# Replacements in an antibody Fv against an archaeal IrrE N-terminal-like domain-containing protein

Target sequence: MVETKFDKSYVKNCIEEVVPLVEEESKLKCNLKNFGVILLSKSRLEEYTKIEDSFGGYVTGTNLFLLFNEPIGNEEATKLVLGHEVTHHAQDNSFPNFYDGVSVLEKQRKIKHDRLSPLMKLIEGDATFIERKLKEKYFKHAMMSIGESPMAPYEFFQDLDYLSWANILEKKFNGNRRDINELYTAPIEELVKIFRE

Starting Fv, numbered sequentially along each chain: VH: QVQLQQSGPELVRPGVSVKISCKGSGYTFTDDNMHWVKQSHAESLEWIGVIDPETGETNYNQKFKDKATMTVDISSSTAYLELARLTSEDSAIYYCARISKTPRPREYWGQGTLVTVSS VL: DIVMTQTPKFLLVSAGDKVTITCKASQSVLIDLTWYQQKPGQSPKLLIYYVMARYAGVPDRFTGSGYGTDFTFTISTVQAEDLAVYFCQQTHKDPRTFGGGTKVEIK

The two are predicted to dock like this:
Amino acid sequence: MVETKFDKSYVKNCIEEVVPLVEEESKLKCNLKNFGVILLSKSRLEEYTKIEDSFGGYVTGTNLFLLFNEPIGNEEATKLVLGHEVTHHAQDNSFPNFYDGVSVLEKQRKIKHDRLSPLMKLIEGDATFIERKLKEKYFKHAMMSIGESPMAPYEFFQDLDYLSWANILEKKFNGNRRDINELYTAPIEELVKIFRE
Amino acid sequence: QVQLQQSGPELVRPGVSVKISCKGSGYTFTDDNMHWVKQSHAESLEWIGVIDPETGETNYNQKFKDKATMTVDISSSTAYLELARLTSEDSAIYYCARISKTPRPREYWGQGTLVTVSS
Amino acid sequence: DIVMTQTPKFLLVSAGDKVTITCKASQSVLIDLTWYQQKPGQSPKLLIYYVMARYAGVPDRFTGSGYGTDFTFTISTVQAEDLAVYFCQQTHKDPRTFGGGTKVEIK
Repeated sequence: MVETKFDKSYVKNCIEEVVPLVEEESKLKCNLKNFGVILLSKSRLEEYTKIEDSFGGYVTGTNLFLLFNEPIGNEEATKLVLGHEVTHHAQDNSFPNFYDGVSVLEKQRKIKHDRLSPLMKLIEGDATFIERKLKEKYFKHAMMSIGESPMAPYEFFQDLDYLSWANILEKKFNGNRRDINELYTAPIEELVKIFRE
Repeated sequence: QVQLQQSGPELVRPGVSVKISCKGSGYTFTDDNMHWVKQSHAESLEWIGVIDPETGETNYNQKFKDKATMTVDISSSTAYLELARLTSEDSAIYYCARISKTPRPREYWGQGTLVTVSS
Repeated sequence: DIVMTQTPKFLLVSAGDKVTITCKASQSVLIDLTWYQQKPGQSPKLLIYYVMARYAGVPDRFTGSGYGTDFTFTISTVQAEDLAVYFCQQTHKDPRTFGGGTKVEIK
């Protein structure tokens, strides 16, 4: 048996496997018939995402995914990182007005380096929640090789804030996808209340 | 169907001003920004600037700051480019382009307006 | 201003040939790079945005790649209707700036 090289083709195959799983767990639809992958060094990925230790990204309004150009762990770990980014695509595809609103509002406030905006809490919290579901159901053996902890990617790649927002969604809605998905069309005041802890 | 209809060709003398119109239809005029682009010849495109029709806010290429004035009339869904004190160097095709305010790409170009400055 | 240097200036090719156009930015534009096609007598048309994403209705023979300062646009199997001038444009910083264009002619 020949070990598969970590390249664009390998990553595309991982995305294709993850798409139906994200659709099942989120109850959101993807539209990825034509999609692209850009493999980047760590420094280029951090430059683009503005996030230290970023290993993946989704380009809003497109079918493009960014990924670190080396293995981050085993194949299941790669699929979890991609699951997070595919969830962002599913959110964007399902609620384009929400994602357009995020971009406009953040530009108007320009410099809310405060990633605590309720809109960002929803999209990152829900993506982290879905990533956790993917680990629990499909990728139980995901193992990171970057860093010194055998943690799942959603525990490793983000600060504690993302996980706390995912926990809030789980506690308040008991994982009910209809209730969570309705948040993407809710008034911003409702999101503020939800993430107020 | 989205359309951007620009005003017709202008043949003008040096020193005169000209005002080009760009009427948008088939979309909500204030949803997207309006850009203006100069094409001096087949291989020379220059960005003049952008105006947000909702707020009237503009951002000009510094090269065109003293040459061009962009305005909008929301009630007629029309953007305008005024070019001041024309010289032969201003002879070009001028395009309006509707371009999305958001990362989601929505882009349409007008047909262009030929401005000829004859001595 | 970010200078976009586009090469080559001119290509004469046969139908079925592969066309490759490069665009180099004077400083990093990340992935904020767009490719336009302008057919004779027409306004520019968006082909590719964010380096490699095809705009609606654009055939898959048109592809793009790159990051930062170095970008490539490819027509895998050029067709007669691809006769045009092709432009890159950076949208990273205002003023947005275009490359000098590449005229593609089909013999």

All structures and binding effects here are computed predictions, and none was measured.

## Heavy-chain R104→S

In the starting Fv, the first parent, heavy-chain R104 in CDR-H3 formed salt bridges with target D92 and D100 and lay against G61 and P96. With serine there, predicted affinity went sharply down.

The mutant could not be placed reliably on the target. Serine is short and uncharged, so it presumably could neither reach the aspartates nor balance their charge.

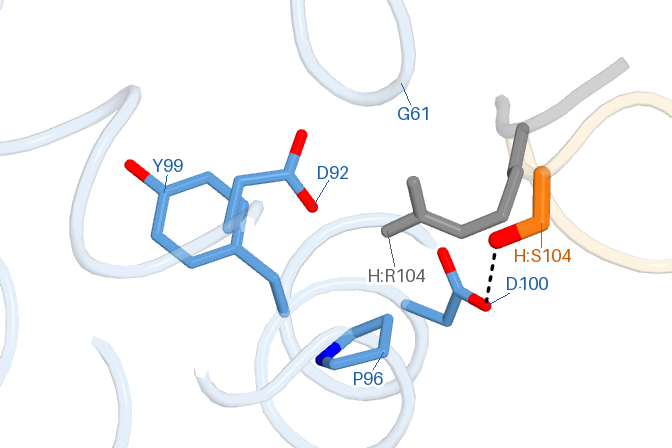
Heavy-chain R104→S near target D92, P96 and D100, with the old side chain gray, the new one orange and target residues blue. Only one of the repeated predictions is pictured each time, with dashes for its possible hydrogen bonds; a bond that most other predictions lack is treated as absent in the text.

## Heavy-chain R104→Y

This replacement exchanged the same salt-bridging arginine for a large aromatic residue. The mutant was predicted to engage the target far less strongly than the parent did.

Again no dependable complex emerged. Tyrosine offers bulk and a hydrogen-bonding group, so its result alongside serine's suggested that the site needed arginine's charge and flexible reach.

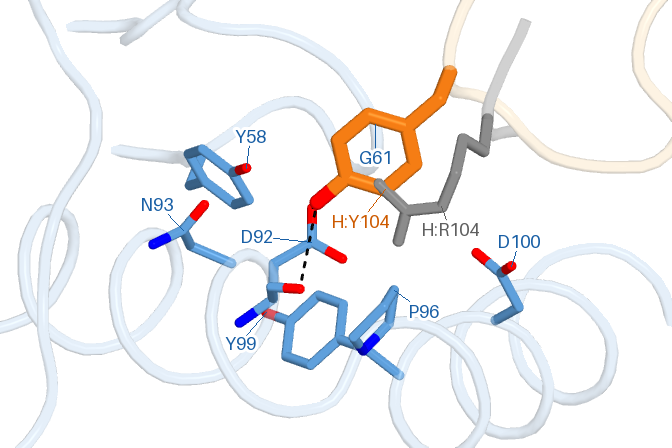
Heavy-chain R104→Y with target G61, D92, P96 and D100.

## Heavy-chain P103→L, light-chain S28→N and L30→V

Heavy-chain P103 rested on target T60 and S103. In CDR-L1, light-chain S28 grazed target E47, while L30 sat against E47 and Y48. One would expect this mutant to bind much more weakly than the parent.

Its binding position was uncertain. Losing proline may have loosened CDR-H3, and valine may have been too short for the target helix, but these effects could not be separated.

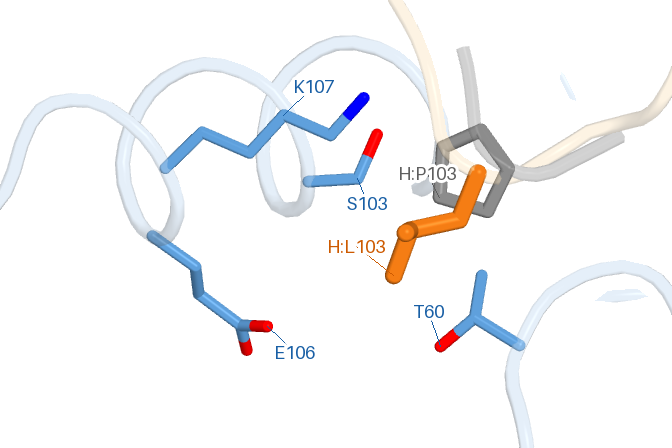
Heavy-chain P103→L beside target T60 and S103.

## Light-chain M52→R

Light-chain M52 in CDR-L2 nestled against G36, I38 and L64 on the target's strands. Of the two, the parent was by far the better predicted binder.

The mutant had no convincing docked arrangement. That patch is nonpolar, and arginine would probably have buried a charge there without a partner.

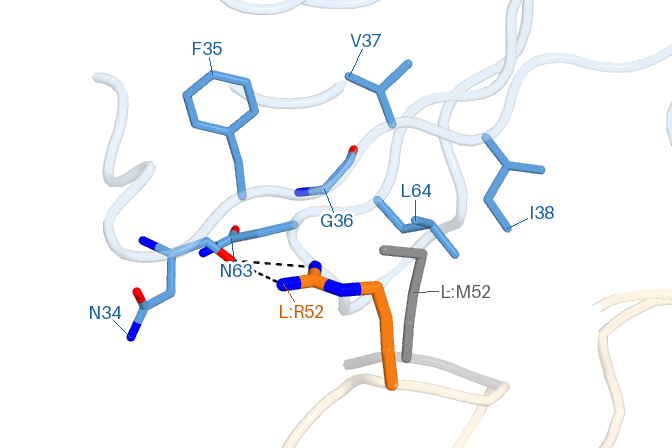
Light-chain M52→R among target G36, I38 and L64.

## Heavy-chain R104→V, light-chain Y49→W and Y50→V

Besides the salt-bridging heavy-chain arginine, this mutant changed light-chain framework Y49, which touched target T62, and CDR-L2 Y50, which covered V59 and T62. Predicted affinity fell steeply.

No trustworthy contacts could be read. Losing the arginine could have been enough, so little was learned about the tyrosines.

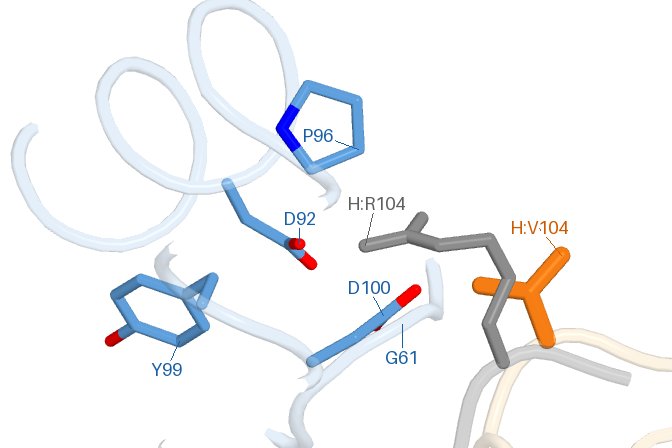
Heavy-chain R104→V near target D92, P96 and D100.

## Heavy-chain P105→I

Heavy-chain P105 in CDR-H3 only brushed target G61. The isoleucine mutant was modelled as engaging the target more strongly than the parent did, and it became the new parent.

I105 made no consistent target contact, so contacts did not explain the gain. Removing proline's backbone constraint may have helped the loop present neighbouring R104.

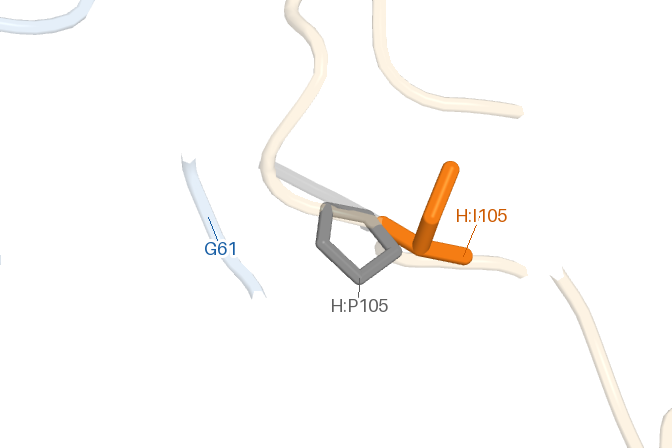
Heavy-chain P105→I next to target G61.

## Heavy-chain T55→D, light-chain A53→I and K93→S

Light-chain A53 in CDR-L2 touched target L64, whereas heavy-chain T55 (CDR-H2) and light-chain K93 (CDR-L3) had no lasting target contact. One would expect this mutant to bind about as tightly as the parent, which was kept.

I53 still touched L64, and the other replacements stayed clear of the target. The added branched bulk apparently found no new partner.

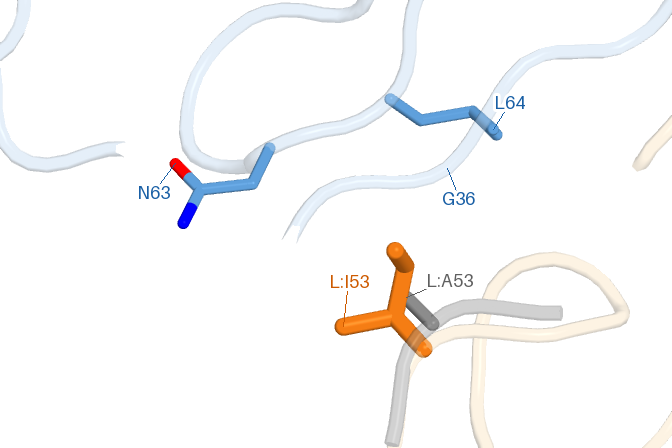
Light-chain A53→I with target G36, N63 and L64.

## Light-chain Y49→N, Y50→I and A53→R

In this parent, light-chain Y49 skimmed target G61 and T62, Y50 lay on V59 and T62, and A53 met L64. The predictions favored the parent over the mutant by a wide margin.

The mutant's placement was unresolved. Losing the aromatic cover over the target loop and putting a charge beside L64 were both plausible causes.

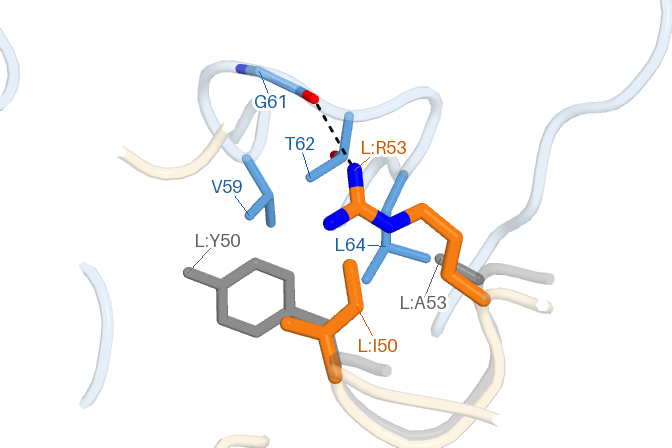
Light-chain Y50→I and A53→R near target V59, T62 and L64.

## Light-chain A53→M

Here the alanine touching target L64 was replaced on its own. Predicted affinity went up, and M53 was carried forward.

Methionine kept the L64 contact and also reached target N63, probably because its unbranched, flexible side chain extends farther than alanine or isoleucine. Elsewhere, light-chain V51 now touched target I38, and heavy-chain R104 gained a hydrogen bond to the backbone of target P96, suggesting that the whole interface had settled a little differently.

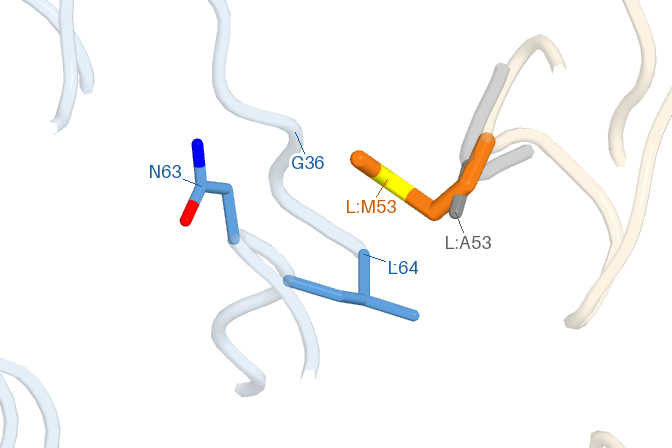
Light-chain A53→M beside target N63 and L64.

## Heavy-chain M34→I and T102→V, light-chain K93→S

Heavy-chain T102 in CDR-H3 leaned on target D100, while heavy-chain M34 (CDR-H1) and light-chain K93 made no stable contact. This mutant was predicted to engage the target more strongly than the parent did, and all three replacements were kept.

V102 still leaned on D100, I34 and S93 stayed off the target, and heavy-chain P103 lost its contact with target T60. None of that explained the gain, and no one replacement could be credited. Valine resembles threonine in shape, so the hydroxyl seemed dispensable.

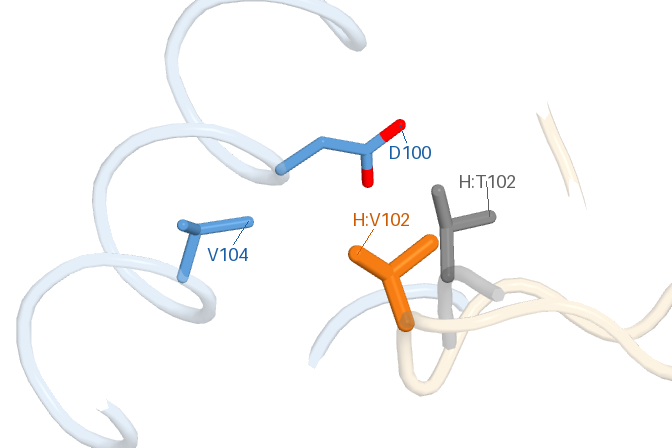
Heavy-chain T102→V with target D100 and V104.

## Heavy-chain V102→G, light-chain M53→A and R54→Q

Heavy-chain V102 touched target D100, light-chain M53 spanned N63 and L64, and neighbouring R54 had no regular target contact. One would expect this mutant to bind far more weakly than the parent.

G102 lost D100, A53 retained only L64, and Q54 remained off the target, although heavy-chain P103 regained target T60. Undoing the methionine gain probably contributed, and glycine may also have made CDR-H3 floppier.

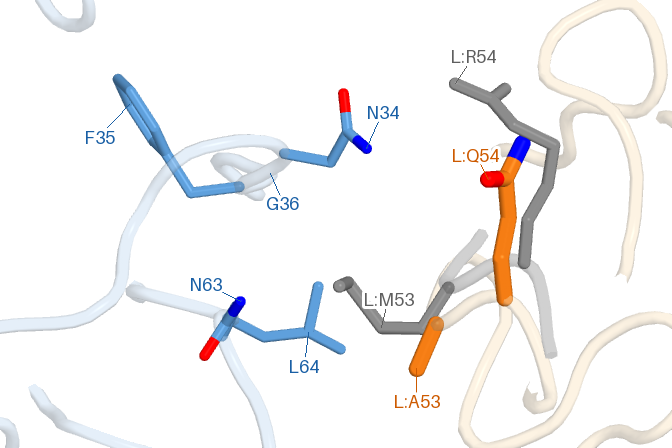
Light-chain M53→A and R54→Q near target N63 and L64.

## Heavy-chain R104→S, light-chain S28→R and Y50→R

Heavy-chain R104 held target D92, D100 and the P96 backbone. Light-chain S28 lay at the edge of target E47, and Y50 covered V59 and T62. Between parent and mutant, the parent was much the better predicted binder.

No well-defined complex was obtained. R104→S had already been very costly alone, and the added light-chain arginines evidently did not compensate.

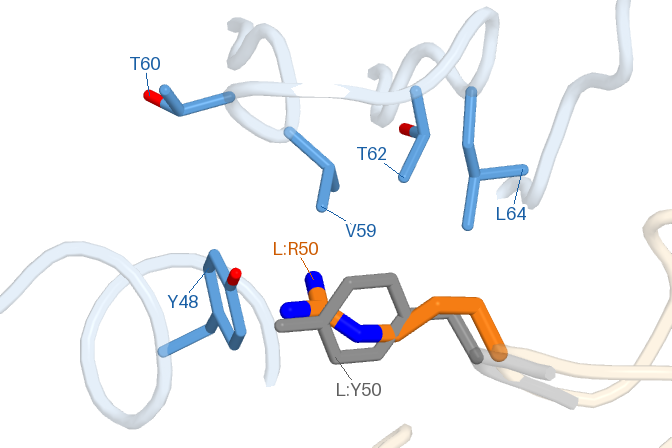
Light-chain Y50→R near target V59, T60 and T62.

## Heavy-chain V102→F and R104→L, light-chain L30→D

Heavy-chain V102 and R104 both met target D100, with the arginine also bridging to D92, while light-chain L30 rested on E47 and Y48. Predicted affinity dropped heavily.

The mutant's orientation on the target was unclear. Leucine cannot form salt bridges, phenylalanine may have crowded the D100 helix, and aspartate could have repelled E47.

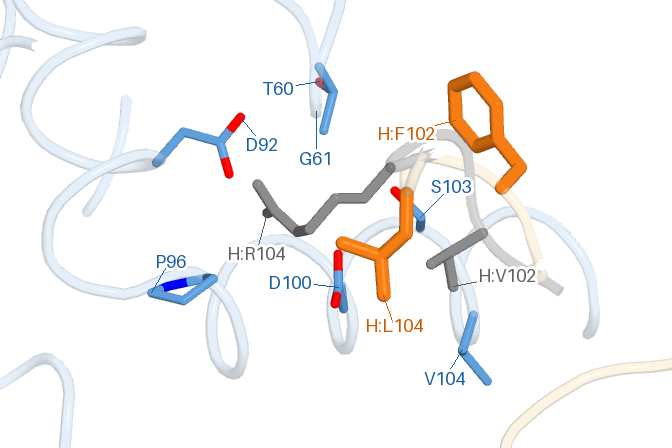
Heavy-chain R104→L and V102→F, laid onto the parent's pose, with target D92, P96 and D100.

## Heavy-chain R104→L, light-chain S28→D and M53→Q

These replacements removed the heavy-chain arginine paired with target D92 and D100, the light-chain serine grazing E47, and the methionine on N63 and L64. In the modelling, the mutant engaged the target much less strongly than the parent did.

It could not be docked with confidence. The missing arginine was again the likeliest cause, obscuring any effect of the light-chain changes.

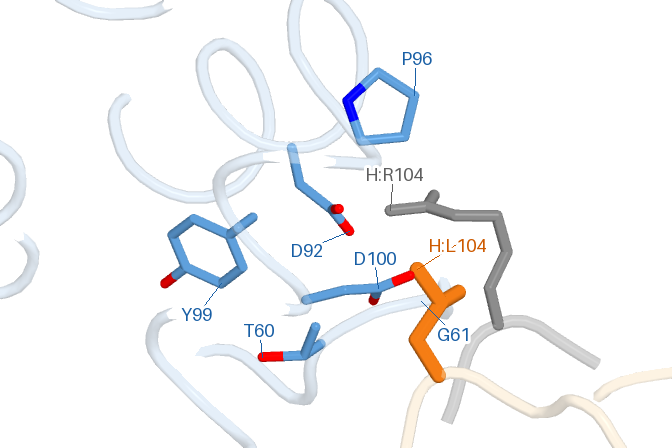
Heavy-chain R104→L among target G61, D92, P96 and D100.

## Heavy-chain P103→T, light-chain S28→I and M53→Y

Heavy-chain P103 sat on target S103, light-chain S28 made glancing contact with E47, and M53 lay across N63 and L64. One would expect far weaker binding from this mutant than from the parent.

No reliable binding mode appeared, even with R104 intact. The proline may have been shaping CDR-H3, or tyrosine may have been too bulky at light-chain 53, but neither was tested alone.

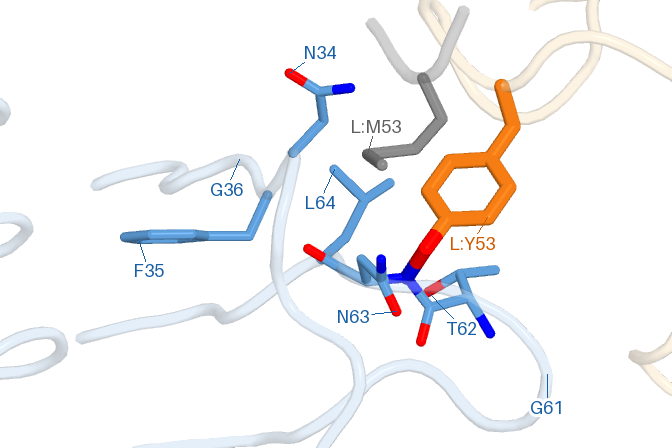
Light-chain M53→Y beside target G36, N63 and L64.

## The best design and what the target wants

The best design carried heavy-chain M34→I, T102→V and P105→I with light-chain A53→M and K93→S. It had a confidently modelled interface and was predicted to bind far better than the starting Fv.

Its sequence: VH: QVQLQQSGPELVRPGVSVKISCKGSGYTFTDDNIHWVKQSHAESLEWIGVIDPETGETNYNQKFKDKATMTVDISSSTAYLELARLTSEDSAIYYCARISKVPRIREYWGQGTLVTVSS VL: DIVMTQTPKFLLVSAGDKVTITCKASQSVLIDLTWYQQKPGQSPKLLIYYVMMRYAGVPDRFTGSGYGTDFTFTISTVQAEDLAVYFCQQTHSDPRTFGGGTKVEIK

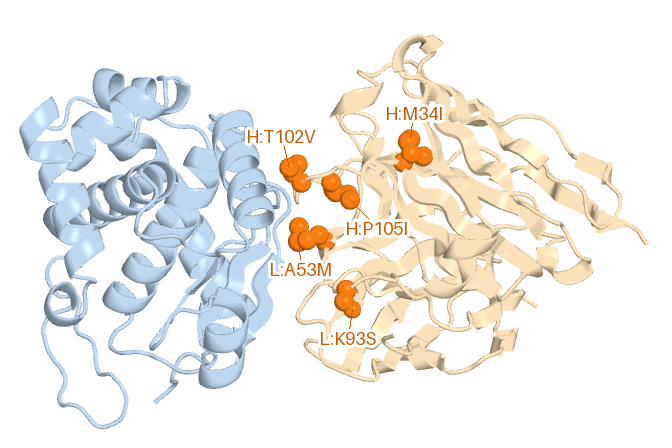
The final complex, with the target pale blue, the binder pale orange and side chains that differ from the start as orange spheres.

The predictions most clearly favored arginine at heavy-chain 104, facing target D92 and D100. Around it, they favored isoleucine over proline at 105 and, less certainly, proline at 103 and a compact branched residue at 102.

On the light chain, they favored methionines at 52 and 53, covering target G36, I38, N63 and L64. L30 and I31 against target Y48, and Y50 over V59 and T62, also carried the interface, as did framework Y67, which lay on target L40 and R44 and hydrogen-bonded to E47 and the R44 backbone. None of these four was replaced alone, so the case for keeping them nonpolar or aromatic rested mainly on their contacts.

The predictions argued most directly against removing heavy-chain R104 or putting a charge into the nonpolar patch under light-chain 52. Combinations that removed heavy-chain P103 or light-chain Y50, or trimmed heavy-chain 102 and light-chain 53 together, were also strongly disfavored.